# Shaping an antibody interface on ArsC

The target, bacterial protein ArsC: MNTQKILILCTGNSCRSQMAHGFLQSFDPSLSVYSAGTNASGKVNPKAIEVMKEAGVDISHHTSDSVDKYRNDEWDYVITVCGGANESCPTFSGKVKNRLHIGFDDPSEAVGTPEFIHSEYIRVRDEIKEAFYKLYIEKLKDNE

The starting antibody Fv: VH: QITLKESGPTLVKPTQTLTLTCTVSGFSLLKYNMHWIRQPPGKALEWLGVIKFSGYQKYNAAFMSRLTITKDNSKNQVVLTMNNMDPVDTATYYCARSDIIEYYFEYWGQGTLVTVSS VL: DIQMTQSPSSLSASVGDRVTITCKASQDIWEQLAWYQQKPGKAPKLLIYDADTRATGVPDRFSGSGYGTDFTFTISSLQPEDIATYFCQQIISYPYTFGQGTKLEIK

Structure prediction before any mutation:
Amino acid sequence: MNTQKILILCTGNSCRSQMAHGFLQSFDPSLSVYSAGTNASGKVNPKAIEVMKEAGVDISHHTSDSVDKYRNDEWDYVITVCGGANESCPTFSGKVKNRLHIGFDDPSEAVGTPEFIHSEYIRVRDEIKEAFYKLYIEKLKDNE
Amino acid sequence: QITLKESGPTLVKPTQTLTLTCTVSGFSLLKYNMHWIRQPPGKALEWLGVIKFSGYQKYNAAFMSRLTITKDNSKNQVVLTMNNMDPVDTATYYCARSDIIEYYFEYWGQGTLVTVSS
Amino acid sequence: DIQMTQSPSSLSASVGDRVTITCKASQDIWEQLAWYQQKPGKAPKLLIYDADTRATGVPDRFSGSGYGTDFTFTISSLQPEDIATYFCQQIISYPYTFGQGTKLEIK
């Protein structure tokens, strides 16, 4: 069985990349999934942990890691999930077979009632799940 | 067979609201993102906005105060509404489809020229 | 917004010539670049995505390369049906911006 090695990047590695990391790893335990940030916050966003738990995926043990940890590795995929007009995607200069960008809104930028903010975390979570499931089925599943 | 077709008025007076409909076939609007792009005569393409498979919209900030994109999944229709039209908005308007993980525009409508003049 | 600058703005070449068009992004877009062909009165047609991958049904004479900010589109042997305007587009961040286009003519 060929195990693919996937790195998922965002700036802080606190929310979107953590949700993507959690879902992708949950789809196939044989995948080697990692996430990192170019300006890692050092903490996984508690609202991300909460909405992921509501979706049945436990990311409470995840850590926010610097991309520097992974610069010398070889990757089958490096995937950036940062997006939107006001946000720079991190760059990665290591050896990579495939680079993808699958951008999502930053739900931590949501303003409004607690109910609205929660609904934005759920929306972004569900968009991430759908996109990464499609990626898994089309490009990662049964890579032998 | 995948098709996209824009329909609506070809002449609009300044200050009026433009409404264009993109009718699609051969795929589900629940599985793809739909975009509106325009091209003023002799000028570059300008991306206006997207309605995602999820129903969420993003707009080019230059247009977002007067731009609305909606869709009806059961009717296979995506609708562009643009308020307060001006002669500088004269352009060919296209709808286009992108994948939810790869954002290039493989399928385009034929385009419709909208002229804004008195 | 990420600006996309194409060179040249117009080009005249003979059938069989190698044609090269460049596109520069105002900031790093990785390989998130597409190339389109647009014939008069028609919608753009996708030729290349991810900077170097041909879309389905696109002839081998069309190719792309580049990473980061500098990209190249090449027609290895120009054919009469290749008369068109060619555009690059970045797809990394909103708004998805296009180059101003390169008009290609046959001598």
């Amino acid at each position: 069985m060929n195990t693919q090695k996937i790195l998922i990047l965002c700036t802080g590695n606190s929310c979107r990349s953590q949700m993507a990391h959690g879902f992708l790893q949950s789809f196939d335990p044989s995948l080697s999934v990692y996430s990192a940030g170019t300006n890692a916050s050092g903490k996984v966003n508690p609202k991300a942990i909460e909405v992921m738990k509501e979706a049945g995926v436990d990311i409470s043990h995840h850590t926010s890691d610097s991309v520097d940890k992974y610069r010398n590795d070889e990757w089958d995929y490096v995937i950036t999930v940062c997006g939107g007009a006001n946000e720079s995607c991190p760059t990665f200069s290591g050896k990579v077979k495939n680079r993808l960008h699958i951008g999502f809104d930053d739900p931590s930028e949501a303003v409004g009632t607690p109910e609205f903010i929660h609904s934005e975390y759920i929306r972004v979570r569900d968009e991430i799940k759908e996109a990464f499931y499609k990626l898994y089925i089309e490009k990662l599943k049964d890579n032998e | 067979q995948i098709t996209l077709k824009e329909s609506g008025p070809t002449l609009v007076k300044p200050t009026q609201t433009l409404t264009l409909t993109c009718t699609v076939s051969g795929f589900s609007l629940l599985k793809y993102n739909m975009h509106w792009i325009r091209q003023p005569p002799g000028k570059a393409l300008e991306w206006l906005g997207v309605i995602k498979f999820s129903g969420y919209q993003k707009y080019n900030a230059a247009f977002m105060s007067r731009l609305t994109i909606t869709k009806d999944n059961s009717k296979n229709q995506v609708v562009l509404t643009m308020n307060n039209m001006d002669p500088v908005d004269t352009a060919t308007y296209y709808c286009a489809r992108s994948d939810i993980i790869e954002y290039y525009f493989e399928y385009w409508g034929q385009g419709t020229l909208v002229t804004v003049s008195s | 917004d990420i600006q996309m600058t194409q060179s040249p703005s117009s080009l005249s070449a003979s059938v069989g010539d190698r044609v090269t068009i460049t596109c520069k992004a105002s900031q790093d877009i990785w390989e998130q670049l597409a190339w389109y062909q647009q014939k008069p009165g028609k919608a753009p047609k996708l030729l290349i995505y991810d900077a170097d991958t041909r879309a389905t049904g696109v002839p081998d004479r069309f190719s792309g390369s580049g990473y980061g900010t500098d990209f190249t589109f090449t027609i290895s042997s120009l054919q009469p049906e290749d008369i068109a305007t060619y555009f690059c587009q970045q797809i990394i961040s909103y708004p998805y911006t296009f180059g101003q286009g390169t008009k290609l003519e046959i001598k």

The site has a charged helical face, bearing Arg123, Glu127, Glu130, Lys134 and Lys139, beside a strand running from Arg99 to Ile102 and a loop containing Gly103 and Asp105. VH covers the helical face and reaches the loop and strand, while VL lies around His101.

Binder residues are marked VH or VL and numbered sequentially along each chain; unmarked residues belong to ArsC. Every structure and outcome here comes from prediction, with no assay behind it. Each mutant is built from and compared with the incumbent, the best design so far.

## 1. VH 32, 53 and 103

The swaps are VH tyrosine 32 to histidine, VH phenylalanine 53 to serine and VH tyrosine 103 to tryptophan. VH Tyr32 grazes Lys134, VH Phe53 rests against Glu127 and Glu130, and VH Tyr103 contacts Ile102 while hydrogen-bonding to the Gly103 backbone.

The mutant ranks far lower than the start. It cannot be placed reliably, so contacts do not explain the drop.

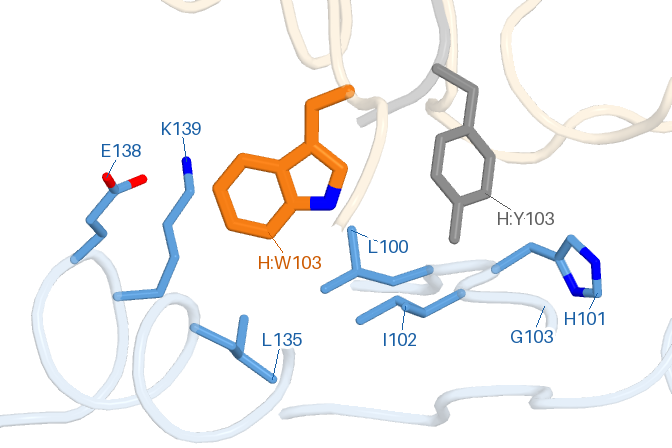
VH tyrosine 103 (gray) to tryptophan (orange), near ArsC His101, Ile102 and Gly103 (blue). In every panel, a dashed line is a polar contact in that particular model; the text goes by what most predictions agree on, which may be fewer bonds.

## 2. VH 54 and VL 31

VH serine 54 to glycine is paired with VL glutamate 31 to arginine. The serine hydrogen-bonds to Glu127, and the glutamate brushes Arg99.

Predicted binding is much weaker, and the pose is uncertain. Possibly the missing hydroxyl matters, or the new positive charge repels Arg99.

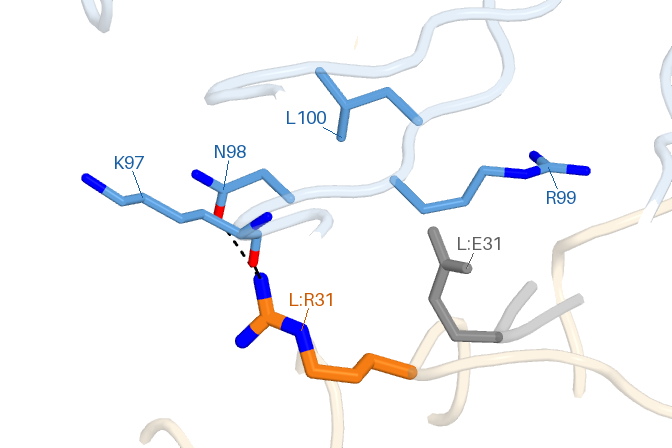
VL glutamate 31 to arginine, near Lys97, Asn98 and Arg99.

## 3. VH 56 and VL 31

This mutant changes VH tyrosine 56 to histidine and VL glutamate 31 to phenylalanine. The tyrosine lies against Arg123, while the glutamate only just reaches Arg99.

The predicted effect is positive, and both swaps enter the new incumbent. VH His56 stays against Arg123 and adds hydrogen bonds to it and Asp105. VL Phe31 settles against Arg99. A compact polar ring may suit the first spot, and an aromatic face may suit arginine's long, flat-tipped side chain, but neither swap is isolated.

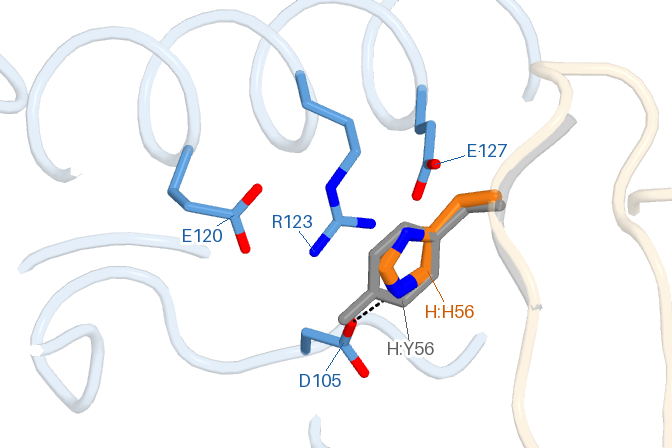
VH tyrosine 56 to histidine, with Asp105 and Arg123.

## 4. VH 53 and 56, VL 31

Here the swaps are VH phenylalanine 53 to arginine, VH histidine 56 to aspartate and VL phenylalanine 31 to lysine. VH Phe53 covers Glu127 and Glu130, VH His56 links Asp105 and Arg123, and VL Phe31 meets Arg99.

The combination is computed to be strongly unfavorable. No dependable pose emerges, though trading rings for charges plausibly sacrifices packing.

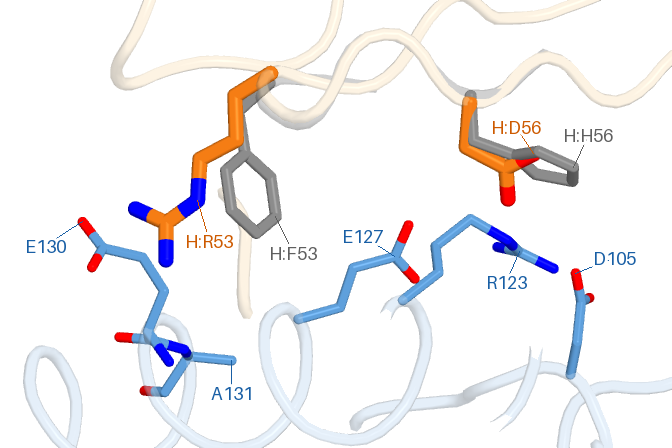
VH phenylalanine 53 to arginine and histidine 56 to aspartate, overlaid on the earlier pose near Asp105, Arg123, Glu127 and Glu130.

## 5. VH 54 and 100, VL 94

VH serine 54 to arginine comes with VH isoleucine 100 to valine and VL tyrosine 94 to tryptophan. The serine bonds to Glu127, the isoleucine nestles against Glu130, Ala131 and Lys134, and the tyrosine skims Gly83.

By the score, this mutant is far inferior, and its placement is unresolved. Arginine may crowd the space beside Glu127, or valine may cover too little helix.

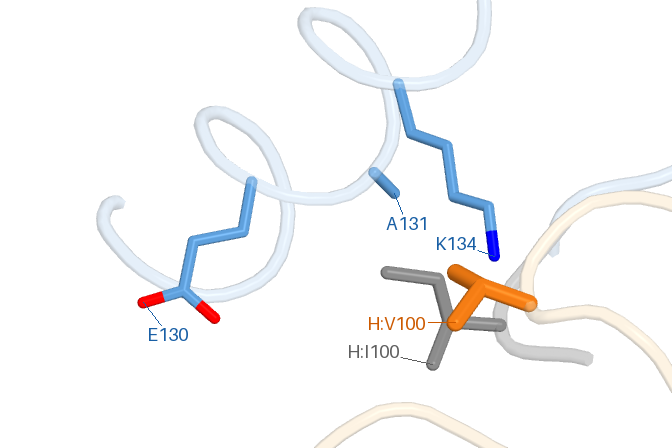
VH isoleucine 100 to valine, beside Glu130, Ala131 and Lys134.

## 6. VH 32, 52 and 99

All swaps fall in VH: tyrosine 32 to glutamate, lysine 52 to asparagine and aspartate 99 to methionine. The tyrosine grazes Lys134. The lysine forms a salt bridge with Glu127 and the aspartate with Lys134, each near a like charge (Arg123 and Glu138, respectively).

The predicted effect is strongly negative. VH Glu32 takes over the bridge to Lys134, VH Asn52 hydrogen-bonds to Glu127, and VH Met99 scarcely reaches Glu138. VH Ile100 also loses Glu130. The replacement bridge apparently cannot make up for the original charge pairs.

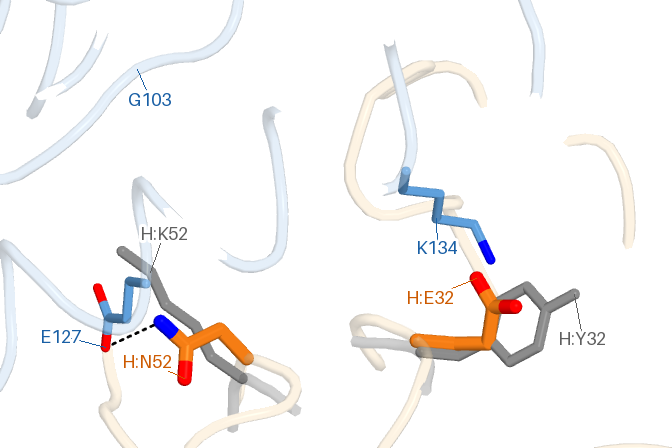
VH lysine 52 to asparagine and tyrosine 32 to glutamate, with Glu127 and Lys134.

## 7. VH 56 and 99

VH histidine 56 to alanine accompanies VH aspartate 99 to tyrosine. The histidine bonds to Asp105 and Arg123, and the aspartate pairs with Lys134.

This pair ranks far below the incumbent. Without a trustworthy pose, the loss of those polar contacts is only a plausible cause.

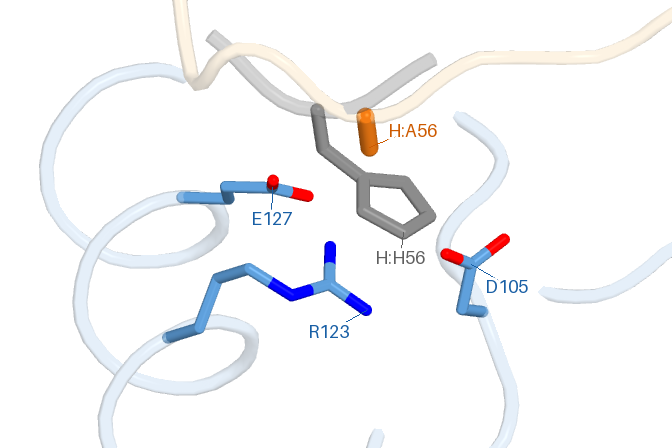
VH histidine 56 to alanine, near Asp105, Arg123 and Glu127.

## 8. VH 56, VL 91 and 93

The mutant combines VH histidine 56 to aspartate, VL isoleucine 91 to glutamine and VL serine 93 to tyrosine. The histidine links Asp105 and Arg123, the isoleucine brushes His101, and the serine has no lasting contact.

Predicted binding is far weaker, and the pose shifts. VH Asp56 forms a salt bridge with Arg123 but sits near Asp105 and Glu127, which probably repel it. VL Tyr93 meets Asn86, while VL Gln91 finds no stable partner. Despite new backbone bonds elsewhere, VH Lys58 loses its bridge to Asp105, and VH Tyr103 loses its hold on Ile102 and Gly103.

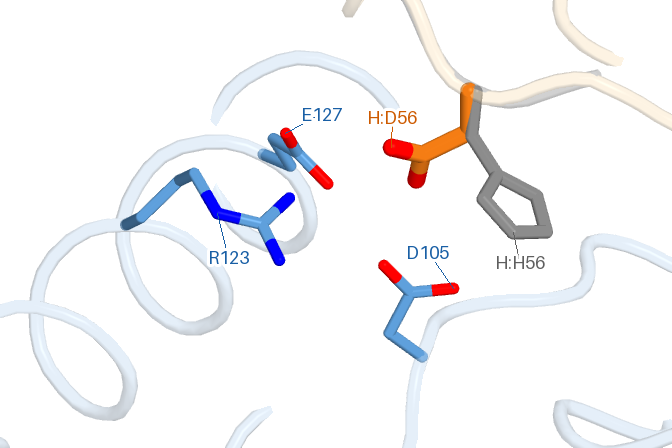
VH histidine 56 to aspartate near Asp105, Arg123 and Glu127, with the old binder overlaid on the new pose.

## 9. VH 53 and 56, VL 94

The swaps are VH phenylalanine 53 to tyrosine, VH histidine 56 to tyrosine and VL tyrosine 94 to aspartate. VH Phe53 lies across Glu127 and Glu130, VH His56 bonds to Asp105 and Arg123, and VL Tyr94 skims Gly83.

Together they are computed to be highly unfavorable. VH Tyr53 keeps only Glu130, VH Tyr56 keeps only Arg123, and VL Asp94 makes no persistent contact. VH Ser54 loses Glu127, and VH Glu102 loses its salt bridge with Lys139. Even conservative swaps, it seems, can unsettle contacts elsewhere.

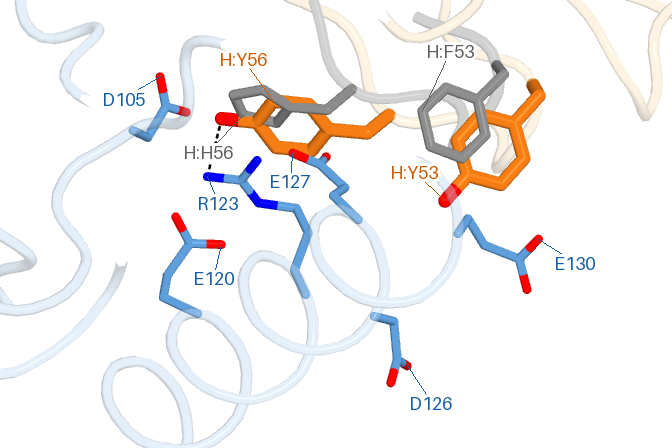
VH histidine 56 and phenylalanine 53 each to tyrosine, near Asp105, Arg123, Glu127 and Glu130.

## 10. VH 56 and VL 30

VH histidine 56 to tyrosine is now paired with VL tryptophan 30 to methionine. The histidine links Asp105 and Arg123, while the tryptophan spreads over Thr80, Thr91, Phe92 and Arg99.

The mutant ranks about level, so the incumbent stays. VH Tyr56 touches Arg123 without hydrogen bonds, VL Met30 contacts Cys89 and His101, and VL Ile92 loses its backbone bond to His101. Both swaps may be tolerated, or their effects may cancel.

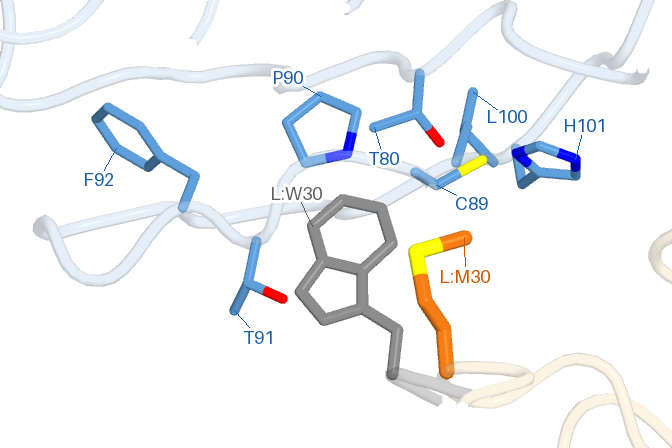
VL tryptophan 30 to methionine, among Thr80, Cys89, Thr91 and His101.

## 11. VH 99 and VL 31

This mutant changes VH aspartate 99 to glutamate and VL phenylalanine 31 to glutamate. The aspartate pairs with Lys134, and the phenylalanine leans on Arg99.

It is greatly inferior by the score. VH Glu99 preserves the salt bridge, but VL Glu31 hardly reaches Arg99, and nearby VL contacts rearrange. Losing the ring is the likelier cause, consistent with mutant 3, although the longer VH side chain may contribute.

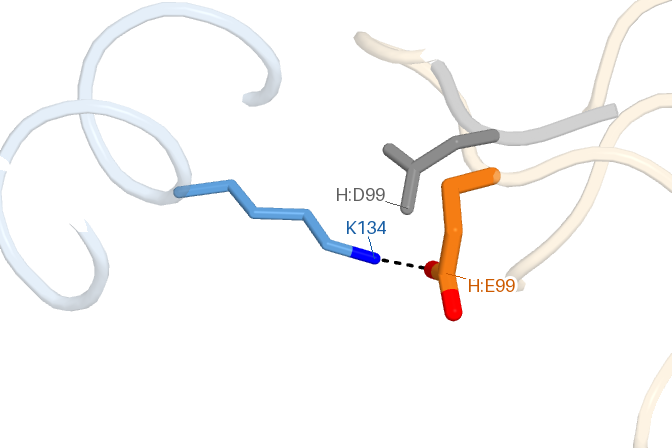
VH aspartate 99 to glutamate, beside Lys134.

## 12. VH 54 and 103, VL 30

VH serine 54 to asparagine joins VH tyrosine 103 to histidine and VL tryptophan 30 to methionine. The serine bonds to Glu127, the tyrosine holds Ile102 and Gly103, and the tryptophan covers Thr80, Thr91, Phe92 and Arg99.

Predicted binding is stronger, and all three swaps pass into the incumbent. VH Asn54 retains the Glu127 bond, VL Met30 fits against Thr80, Cys89 and His101, and framework VL Tyr67 gains Thr91. Yet VH His103 makes only glancing contacts, and the bonds from VH His56 to Asp105 and VL Ile92 to His101 disappear. Flexible methionine may fit well in this setting, but it brings no net gain in mutant 10, and the contacts do not fully explain this one.

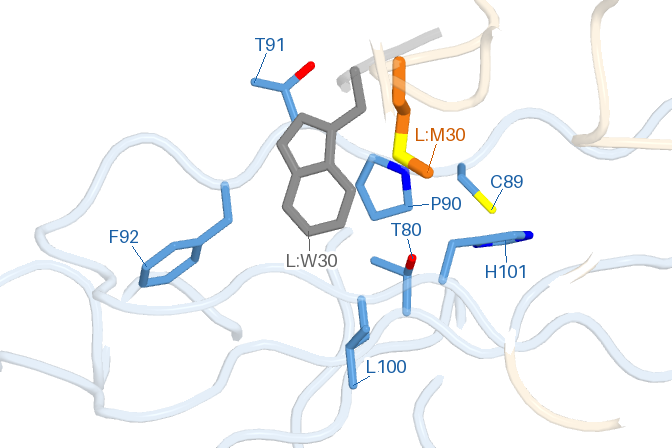
VL tryptophan 30 to methionine, with Thr80, Cys89 and His101.

## 13. VH 32, 54 and 58

The VH swaps are tyrosine 32 to phenylalanine, asparagine 54 to phenylalanine and lysine 58 to serine. The tyrosine grazes Lys134, the asparagine bonds to Glu127, and the lysine pairs with Asp105.

The ranking falls sharply, and the binder has no reliable placement. One likely reason is that phenylalanine cannot hydrogen-bond to Glu127; another is that serine cannot replace a salt bridge.

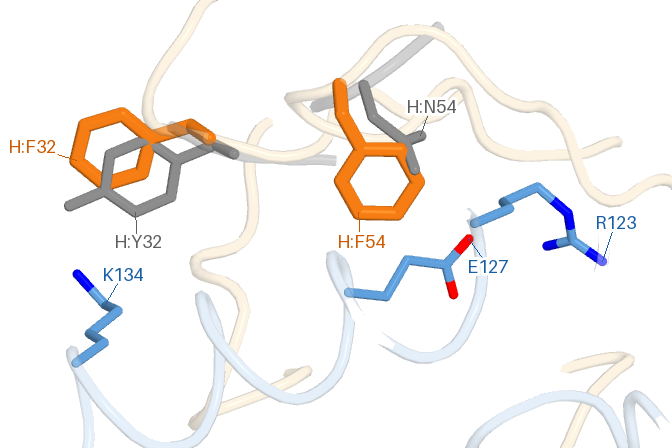
VH asparagine 54 and tyrosine 32 each to phenylalanine, with Arg123, Glu127 and Lys134.

## 14. VH 53 and 102

VH phenylalanine 53 to aspartate comes with VH glutamate 102 to aspartate. The ring rests against Glu127 and Glu130, and the glutamate pairs with Lys139.

The predicted effect is large and negative, with the pose left uncertain. VH Asp53 may repel the target's glutamates, and VH Asp102 may fall short of Lys139.

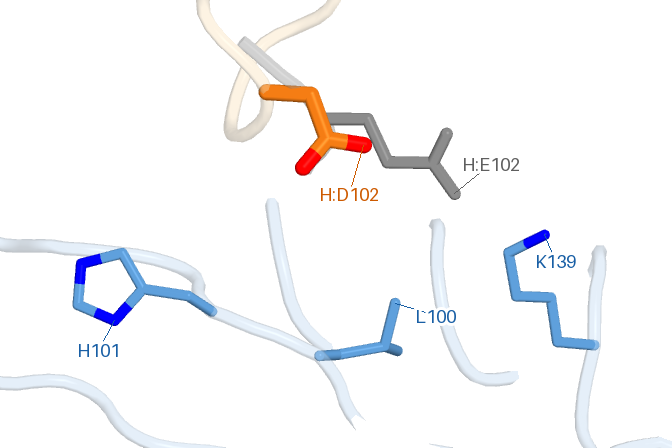
VH glutamate 102 to aspartate, overlaid on the earlier pose near Leu100, His101 and Lys139.

## What ArsC asks of a binder

Mutant 12 is the best overall, ranking far above the start with a confidently predicted interface. It carries VH Asn54, His56 and His103, plus VL Met30 and Phe31.

Its sequence: VH: QITLKESGPTLVKPTQTLTLTCTVSGFSLLKYNMHWIRQPPGKALEWLGVIKFNGHQKYNAAFMSRLTITKDNSKNQVVLTMNNMDPVDTATYYCARSDIIEHYFEYWGQGTLVTVSS VL: DIQMTQSPSSLSASVGDRVTITCKASQDIMFQLAWYQQKPGKAPKLLIYDADTRATGVPDRFSGSGYGTDFTFTISSLQPEDIATYFCQQIISYPYTFGQGTKLEIK

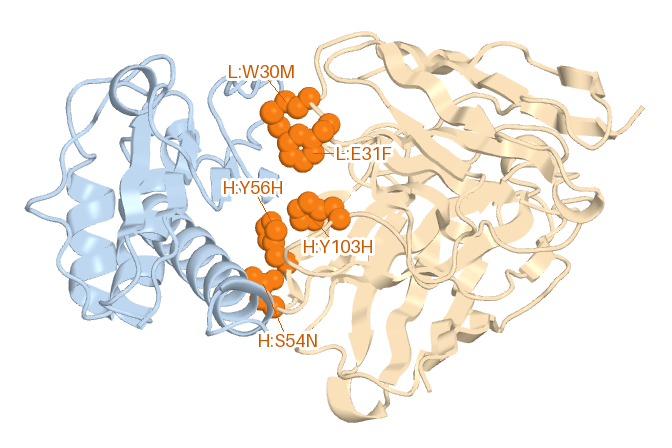
The final complex, with ArsC pale blue, the binder pale orange and side chains changed from the start as orange spheres.

Because the swaps come in groups, preferences at single positions remain inferences. The predictions favor matched charges: VH Lys52 with Glu127, VH Lys58 with Asp105, VH Asp99 with Lys134 and VH Glu102 with Lys139. Among these, nonpolar VH Phe53, Ile100 and Ile101 cover the helix around Ala131. VH 54 suits a small hydrogen-bond donor for Glu127, and VH 56 a ring against Arg123, with histidine retained. Along the strand, the predictions favor an aromatic at VL 31 and a nonpolar side chain at VL 30, with VL Gln32 and Ile92 against His101.

They disfavor combinations that put charges at VH 53, VH 56 or VL 31, place glycine or a bulky residue at VH 54, or remove established salt bridges. On a surface where acids and bases sit this close together, a new charge has to suit all its neighbors.